Client: The target is proline iminopeptidase from the Telluria group: MDQGITAPLRFGLSERIIQSLTEVFSRFPEVEEVLVHGSRATGGYKPHSDIDLAVIAPAMTEREFSRLWNMLDDLPILFKLDVVLFEQVTRPALKQNIQDKGVPLYRRADLDQPGPGEPGDPGRTGTVR

The starting antibody Fv, numbered sequentially along each chain, is: VH: QVQLLESGAVLARPGTSVKISCKASGFTFNNILMHWVKQRPGQGLEWIGGNNPLRNRTMYDPKFQGRVTITADTSTSTVFMELSSLRSEDTAVYYCARREPSALAYWGQGTLVTVSS VL: DIQMTQSPSSLSASVGDRVTITCKASQDIRNILSWYQQKPEKAPKSLIYYADRLADGVPSRFSGSGSGTDYTLTISSLQPEDFATYYCLQGYDNPRTFGGGTKVEIK

Here is the predicted structure of the unmutated complex.
Amino acid sequence: MDQGITAPLRFGLSERIIQSLTEVFSRFPEVEEVLVHGSRATGGYKPHSDIDLAVIAPAMTEREFSRLWNMLDDLPILFKLDVVLFEQVTRPALKQNIQDKGVPLYRRADLDQPGPGEPGDPGRTGTVR
Amino acid sequence: QVQLLESGAVLARPGTSVKISCKASGFTFNNILMHWVKQRPGQGLEWIGGNNPLRNRTMYDPKFQGRVTITADTSTSTVFMELSSLRSEDTAVYYCARREPSALAYWGQGTLVTVSS
Amino acid sequence: DIQMTQSPSSLSASVGDRVTITCKASQDIRNILSWYQQKPEKAPKSLIYYADRLADGVPSRFSGSGSGTDYTLTISSLQPEDFATYYCLQGYDNPRTFGGGTKVEIK
């Protein structure tokens, strides 16, 4: 995942922003994965583009999602966040876009496991890319 | 270098309204949830609510519902709290505060509101 | 509402003492808890966030611990500038709620 010192920023976002986001998600065990979608996933973003996130959390209640939202609202992030709970997306075009073009930002650690015998495998994040 | 500067102390009569301002500098204001906290003389801290200017979203503790309005003006980097139908128990210092990350890391100096007949 | 029960409400201590302050939440708050120090006539100052992370510029004698419903602020060796009132705050659910405070006084 780390593409070296000269690699472009992931999604056009600083590592501090990414770490802030993933830190929040890690506090909610119901969150299995978070995908970036929209222009930051496809590379068509502008410097001021929104951060569009789809949260994959089949066991998350509406109350727990509201609590997640409260924590995301507190982050010192200059960009507008647009966060959806994937299991509650009803618009077929949006759901398809997330499934087709979503890029992983975060995956719960117990789901992001390398094969046996690869200790210390840095940054292998799973199959969604 | 984040700074929050609140408006000056207010002396008000019961049944009137007060509007307190909190001007922010040293960060981009429009994506940050700003909180308001009440402290009565000799008492503890009490969360009132918050506003995220970027999301145009406001949250209140139900205990203040109907009497508190929190607004923001992103062009001046200023958050406002208006408290109506003032009572003697509204005599307090009112703080604005900004979160970073889930702590209230930056606080205004506080605005004393005194409600007296 | 999540109730935060902070104890003790006050304590007397000497410079160099180890001080322990606790907050108990009425339900699991998933370590989304912060600690604040307030001196008379001053705004609160952040000490700890996410239960155990030290805020920038806070001396290492301050530490936080706990999980679930039970959280602790520890001052390993009390200094003269640490005499203040301490508050916990849960940020897990709205309304956000403070503990009742712990006044640390010089003995």

Consultant: The structures and binding effects here are computed estimates that only experiments could confirm.

Client: Would heavy N52I/light R30S tighten or loosen the grip on the target?

Consultant: Loosen it, by prediction, so the starting design remains the reference. Heavy Asn52 in CDR-H2 hydrogen-bonds to the backbone of target Asp73, and light Arg30 in CDR-L1 forms salt bridges with target Glu30 and Glu64. Isoleucine's side chain cannot hydrogen-bond, and serine is short and uncharged. Either loss could matter, but the variant has no reliable modelled placement to tell us which.

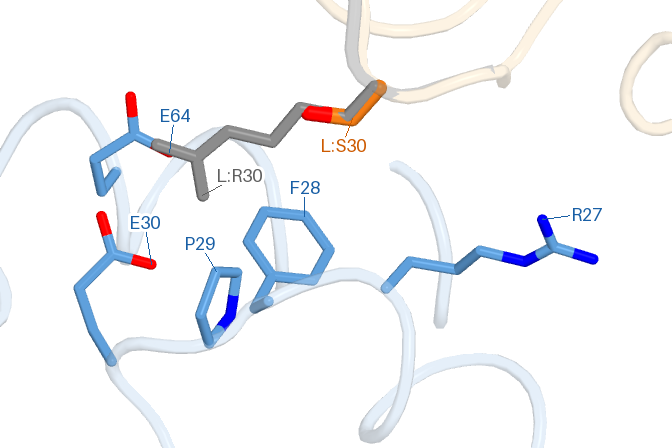
Light R30S laid onto the earlier design's pose near target Arg27, Phe28, Glu30 and Glu64, with the old side chain gray, the new one orange and target residues blue. Here and below, any dashes link polar atoms that lie close in one sampled model; a bond that most other predictions lack is treated as absent in the text.

Client: In what direction, if any, would heavy R55N move binding?

Consultant: Downward, in the prediction, and the reference stands. Heavy Arg55 in CDR-H2 lies against target Trp69 and Leu81 while pairing with Asp73. The variant's position is uncertain, but asparagine is probably too short and polar to cover those hydrophobic residues, and it has no charge to offer.

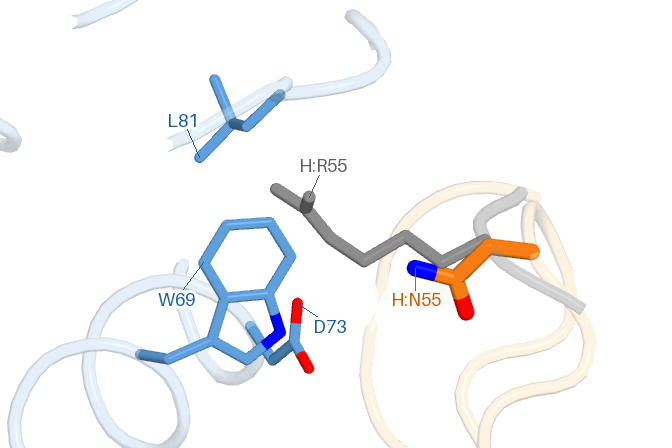
Heavy R55N with target Trp69, Asp73 and Leu81.

Client: What does light Y50W do to affinity?

Consultant: It is predicted to reduce it, so we keep the reference. Light Tyr50 in CDR-L2 rests on target Glu23, Arg27 and Met71, all in helices. Tryptophan's larger ring may not fit there, though without a dependable model of the complex that is only an inference.

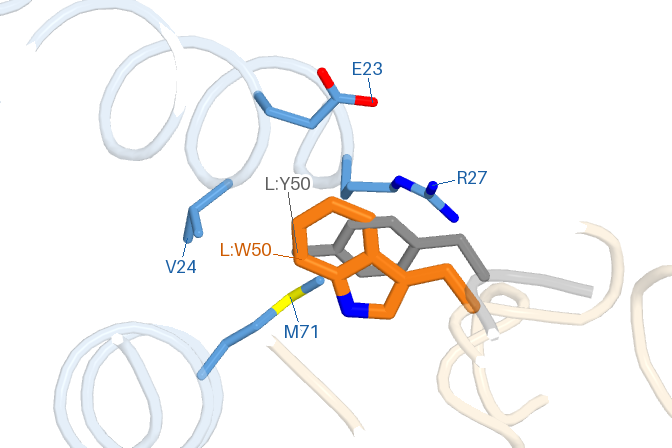
Light Y50W with target Glu23, Val24, Arg27 and Met71.

Client: Is binding enhanced by the heavy N31D/P101I variant?

Consultant: No, it is computed to be diminished, and neither mutation is kept. Heavy Asn31 in CDR-H1 sits against target Ile77 and Leu78 and hydrogen-bonds to the Ile77 backbone. Heavy Pro101 in CDR-H3 only grazes target Asp74. Aspartate adds charge beside a hydrophobic loop, while replacing proline may reshape CDR-H3. The variant settles into no clear pose, and I cannot separate the two effects.

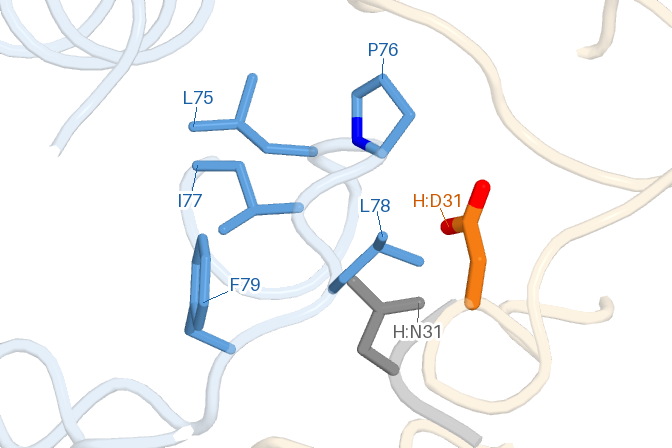
Heavy N31D laid onto the earlier design's pose, beside the target loop from Leu75 to Phe79.

Client: Would heavy R55M strengthen or weaken the hold?

Consultant: Strengthen it, according to the prediction, and this variant becomes the reference. Methionine gives up arginine's salt bridge to target Asp73, but keeps the packing on Trp69 and Leu81 and adds Lys80. Nearby, heavy Asn52 now packs against target Asp73, and heavy Leu54 against Phe79. Taken with the asparagine result, this suggests that position 55 needs a long, nonpolar reach more than a charge.

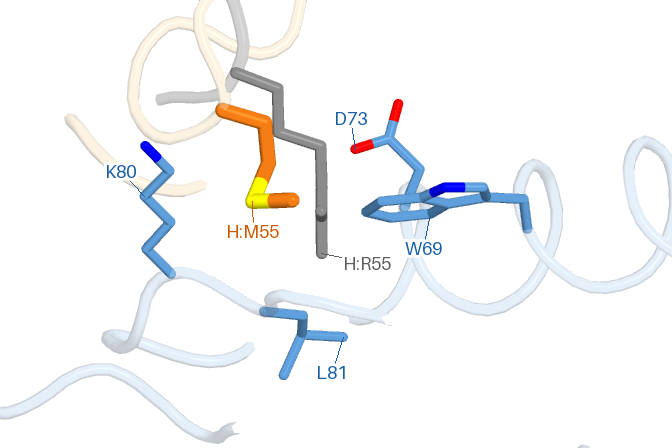
Heavy R55M with target Trp69, Asp73, Lys80 and Leu81.

Client: Which way would light N31E shift binding?

Consultant: Neither way; predicted binding stays about where it is, as does the reference. Light Asn31 in CDR-L1 only brushes target Arg27, and glutamate does the same. Opposite charges could pair, but no steady salt bridge forms in this model.

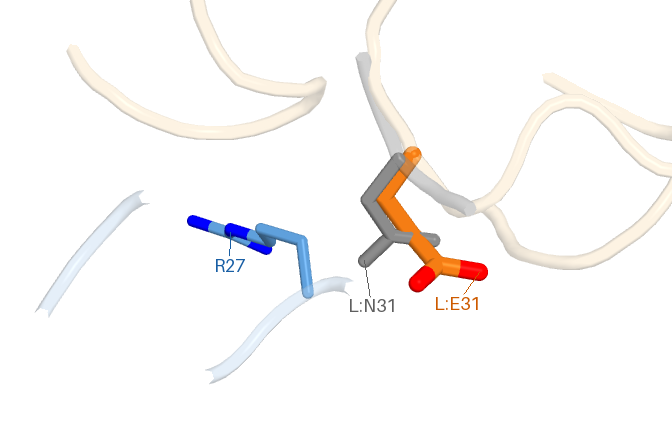
Light N31E with target Arg27.

Client: What happens to affinity with heavy E100D/light I32V?

Consultant: The computed affinity falls, so the reference is unchanged. Both side chains become a carbon shorter. Heavy Glu100 in CDR-H3 forms a salt bridge with target Arg16, whereas aspartate makes no lasting contact. Light Ile32 in CDR-L1 touches target Phe28 and Met71, and valine keeps only Met71. The backbone of light Tyr92 gains a hydrogen bond to target Asn70, but that apparently does not offset the lost reach at one or both sites.

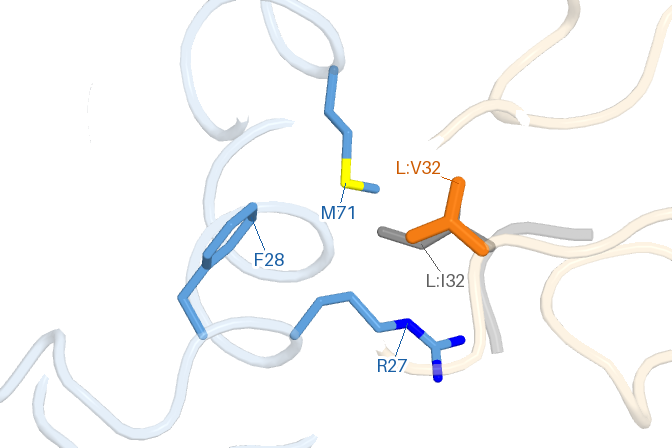
Light I32V with target Arg27, Phe28 and Met71.

Client: Does heavy L54W/light Y50F enhance binding?

Consultant: No, the predicted binding is greatly diminished, and both mutations are dropped. Heavy Leu54 in CDR-H2 nestles against target Phe79 and Lys80, where tryptophan may be too bulky. Light Tyr50 contacts target Arg27 and Met71, and phenylalanine keeps its ring but removes the hydroxyl. No trustworthy pose emerges, so the cause stays open.

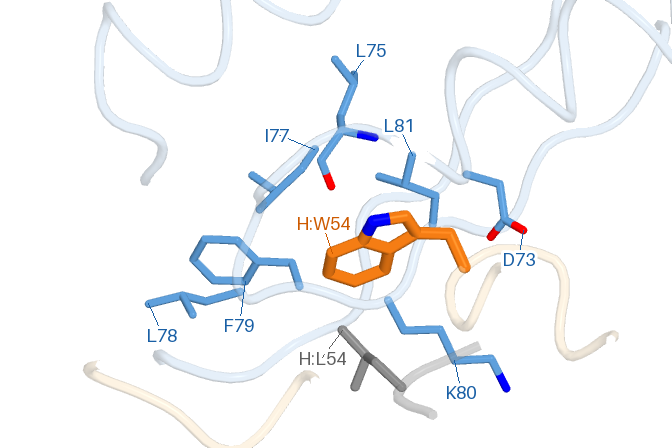
Heavy L54W laid onto the earlier design's pose, near target Asp73, Leu78, Phe79, Lys80 and Leu81.

Client: Would heavy H35N/M55N make the grip tighter or looser?

Consultant: Much looser, by prediction; the reference holds. Heavy His35 in CDR-H1 hydrogen-bonds to target Asp74, which the shorter asparagine might not reach. Heavy Met55 covers target Trp69, Lys80 and Leu81, and asparagine has already fared poorly in that place. The variant cannot be placed with confidence, and the share due to His35 is unknown.

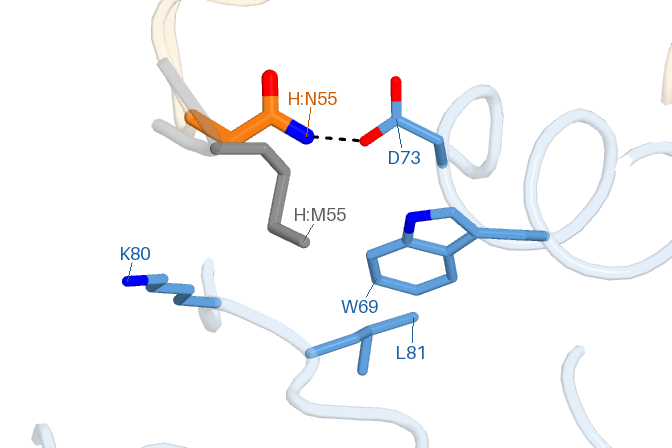
Heavy M55N with target Trp69, Asp73, Lys80 and Leu81.

Client: Where would heavy L33I/light Y92N take binding?

Consultant: Sharply downward, as modelled, so neither carries forward. Heavy Leu33 in CDR-H1 leans on target Asp74, and isoleucine branches closer to the backbone, changing the shape. Light Tyr92 in CDR-L3 packs against target Phe28 and Arg67 and hydrogen-bonds to Glu64. Asparagine seems too small to do both jobs, but the pose is unresolved and either mutation may contribute.

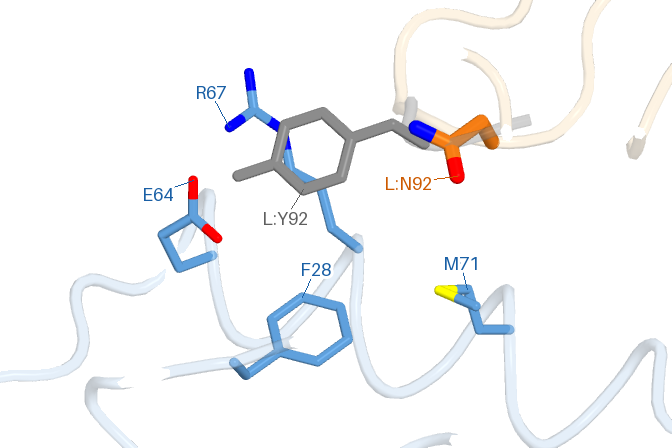
Light Y92N with target Phe28, Glu64, Arg67 and Met71.

Client: What does light Y92R do to affinity?

Consultant: It reduces the predicted affinity a great deal, and the reference stays. Arginine could in principle pair with target Glu64, but it removes the ring lying against Phe28 and brings a positive charge close to Arg67. With no convincing pose, that explanation is tentative, although this single mutation does show that the prediction is sensitive to position 92.

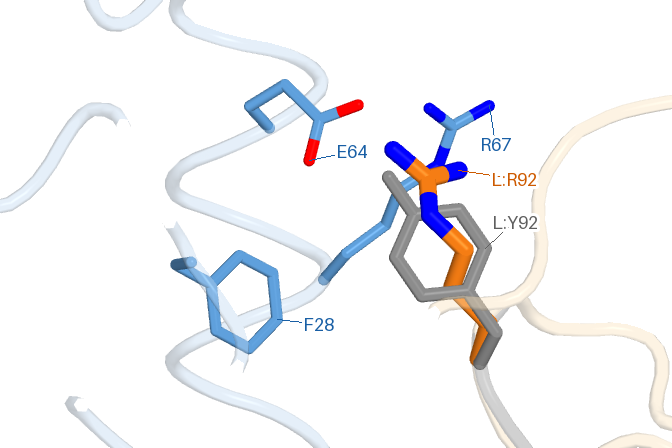
Light Y92R with target Phe28, Glu64 and Arg67.

Client: Is binding enhanced by heavy R99S/P101N?

Consultant: Yes, greatly enhanced in the prediction, making this the new reference. In CDR-H3, heavy Arg99 trades its salt bridge with target Asp74 for a serine hydrogen bond, still packing against that residue. Heavy Pro101 rests on target Pro76, while its replacement, Asn101, forms a backbone-to-backbone hydrogen bond with Asp74. Unlike proline, asparagine has a backbone NH to donate.

Elsewhere, heavy Leu33 gains packing on target Asp73, light Arg30 on Glu64, and the light Tyr92 backbone bonds to Asn70. Heavy His35 loses its bond to target Asp74, and heavy Asn52 its contacts with Asp73. I infer that CDR-H3 fits the end of this helix better, though neither mutation can take sole credit.

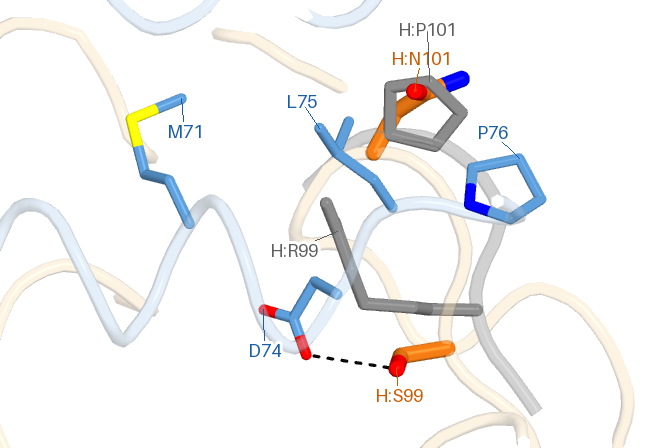
Heavy R99S/P101N with target Met71, Asp74, Leu75 and Pro76.

Client: Would heavy E100Y/light Y50I tighten or loosen the grip?

Consultant: The prediction is tighter, and both mutations join the reference. By now heavy Glu100 only skims target Asp74 and Pro76, whereas tyrosine lies against Pro76, a natural partner for an aromatic ring. Light Ile50 largely gives up tyrosine's packing on target Glu23, Arg27 and Met71, and light Arg30 stops packing on Glu64. The new ring contact may outweigh those losses, or the smaller residue may relieve crowding. Either way, tyrosine is not indispensable at light 50.

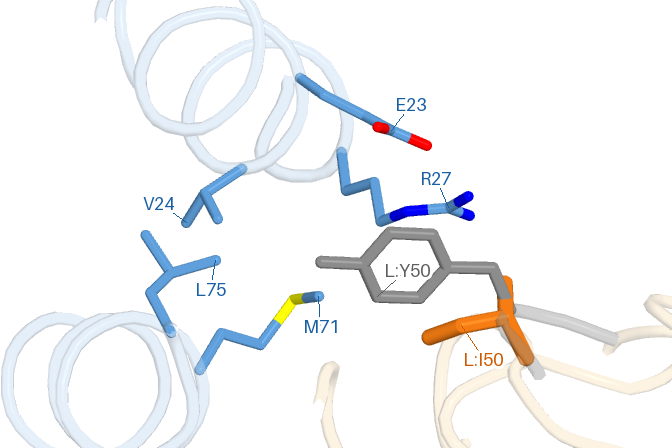
Light Y50I with target Glu23, Val24, Arg27, Met71 and Leu75.

Client: In what direction would heavy N31D/light N31E move binding?

Consultant: Upward, by computation, so this becomes the reference. Light Glu31 now forms a salt bridge with target Arg27, which asparagine scarcely reaches. Heavy Asp31 loses asparagine's contacts with target Ile77 and Leu78, but its neighbours step in: heavy Phe29 packs against Pro76 and Ile77, and heavy Asn30 bonds to Ile77 backbone to backbone. Heavy Leu54 loses touch with target Phe79.

Earlier, light N31E alone was neutral and heavy N31D belonged to a variant predicted to bind more weakly. The intervening mutations, or the pairing itself, may explain the difference.

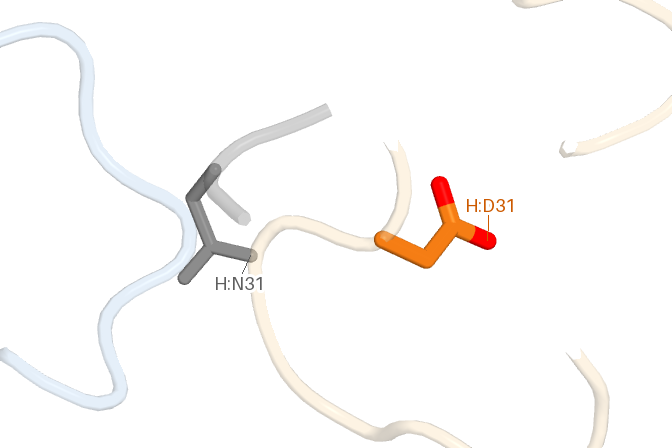
Heavy N31D, with the old binder laid onto the new pose and no target residue close enough to be drawn.

Client: How does light Y92S affect affinity?

Consultant: It lowers the expected affinity, so tyrosine stays. Serine retains the backbone hydrogen bond to target Asn70 but loses the packing on Phe28, Glu64 and Arg67 and the hydrogen bonds to the latter two. Light Gln27, Asp28 and Arg30 pick up contacts with target Arg63, Arg67 and Phe28, respectively. Meanwhile heavy His35 loses a regained bond to target Asp74, and light Ile32 slips off Arg27. The new contacts apparently cannot replace the ring and its hydroxyl.

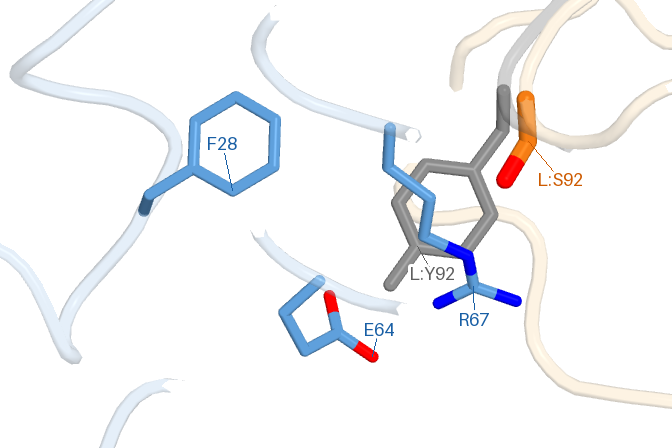
Light Y92S with target Phe28, Glu64 and Arg67.

Client: Which design comes out best overall?

Consultant: The one carrying heavy N31D/R55M/R99S/E100Y/P101N and light N31E/Y50I. It is predicted to bind far better than the start, with a confidently modelled interface. Its sequence is: VH: QVQLLESGAVLARPGTSVKISCKASGFTFNDILMHWVKQRPGQGLEWIGGNNPLMNRTMYDPKFQGRVTITADTSTSTVFMELSSLRSEDTAVYYCARSYNSALAYWGQGTLVTVSS VL: DIQMTQSPSSLSASVGDRVTITCKASQDIREILSWYQQKPEKAPKSLIYIADRLADGVPSRFSGSGSGTDYTLTISSLQPEDFATYYCLQGYDNPRTFGGGTKVEIK

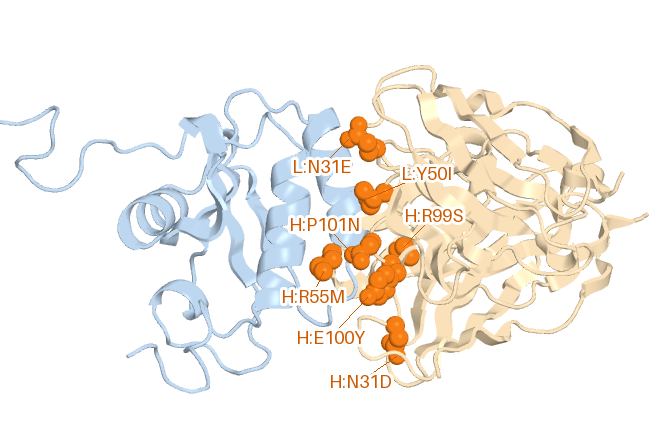
The whole final complex, with the target pale blue, the binder pale orange and side chains that differ from the start as orange spheres.

Client: What does this target want from a binder?

Consultant: The predictions favor polar partners along its helix from Arg63 to Asp74, with packing on either side. Target Asp74 takes hydrogen bonds from heavy His35, Ser99 and the Asn101 backbone, plus a salt bridge from light Arg96. Heavy Asn52 and Arg57 engage target Asp73, while light Asp93 pairs with Arg63 and Arg67. Light Arg30 and Glu31 supply opposite charges for target Glu30, Glu64 and Arg27. Many of these are modelled contacts never tested individually.

The clearest preferences are a long hydrophobic side chain at heavy 55, over target Trp69 and Leu81, and tyrosine at light 92, among Phe28, Glu64 and Arg67. Aromatic rings at heavy 29 and 100 also appear to suit target Pro76.

The predictions argue against asparagine at heavy 55, tryptophan at light 50, and small or positively charged replacements at light 92. Paired mutations suggest caution about enlarging heavy 54 or shortening light 32. They do not favor keeping every salt bridge, since two of the predicted gains come with one given up.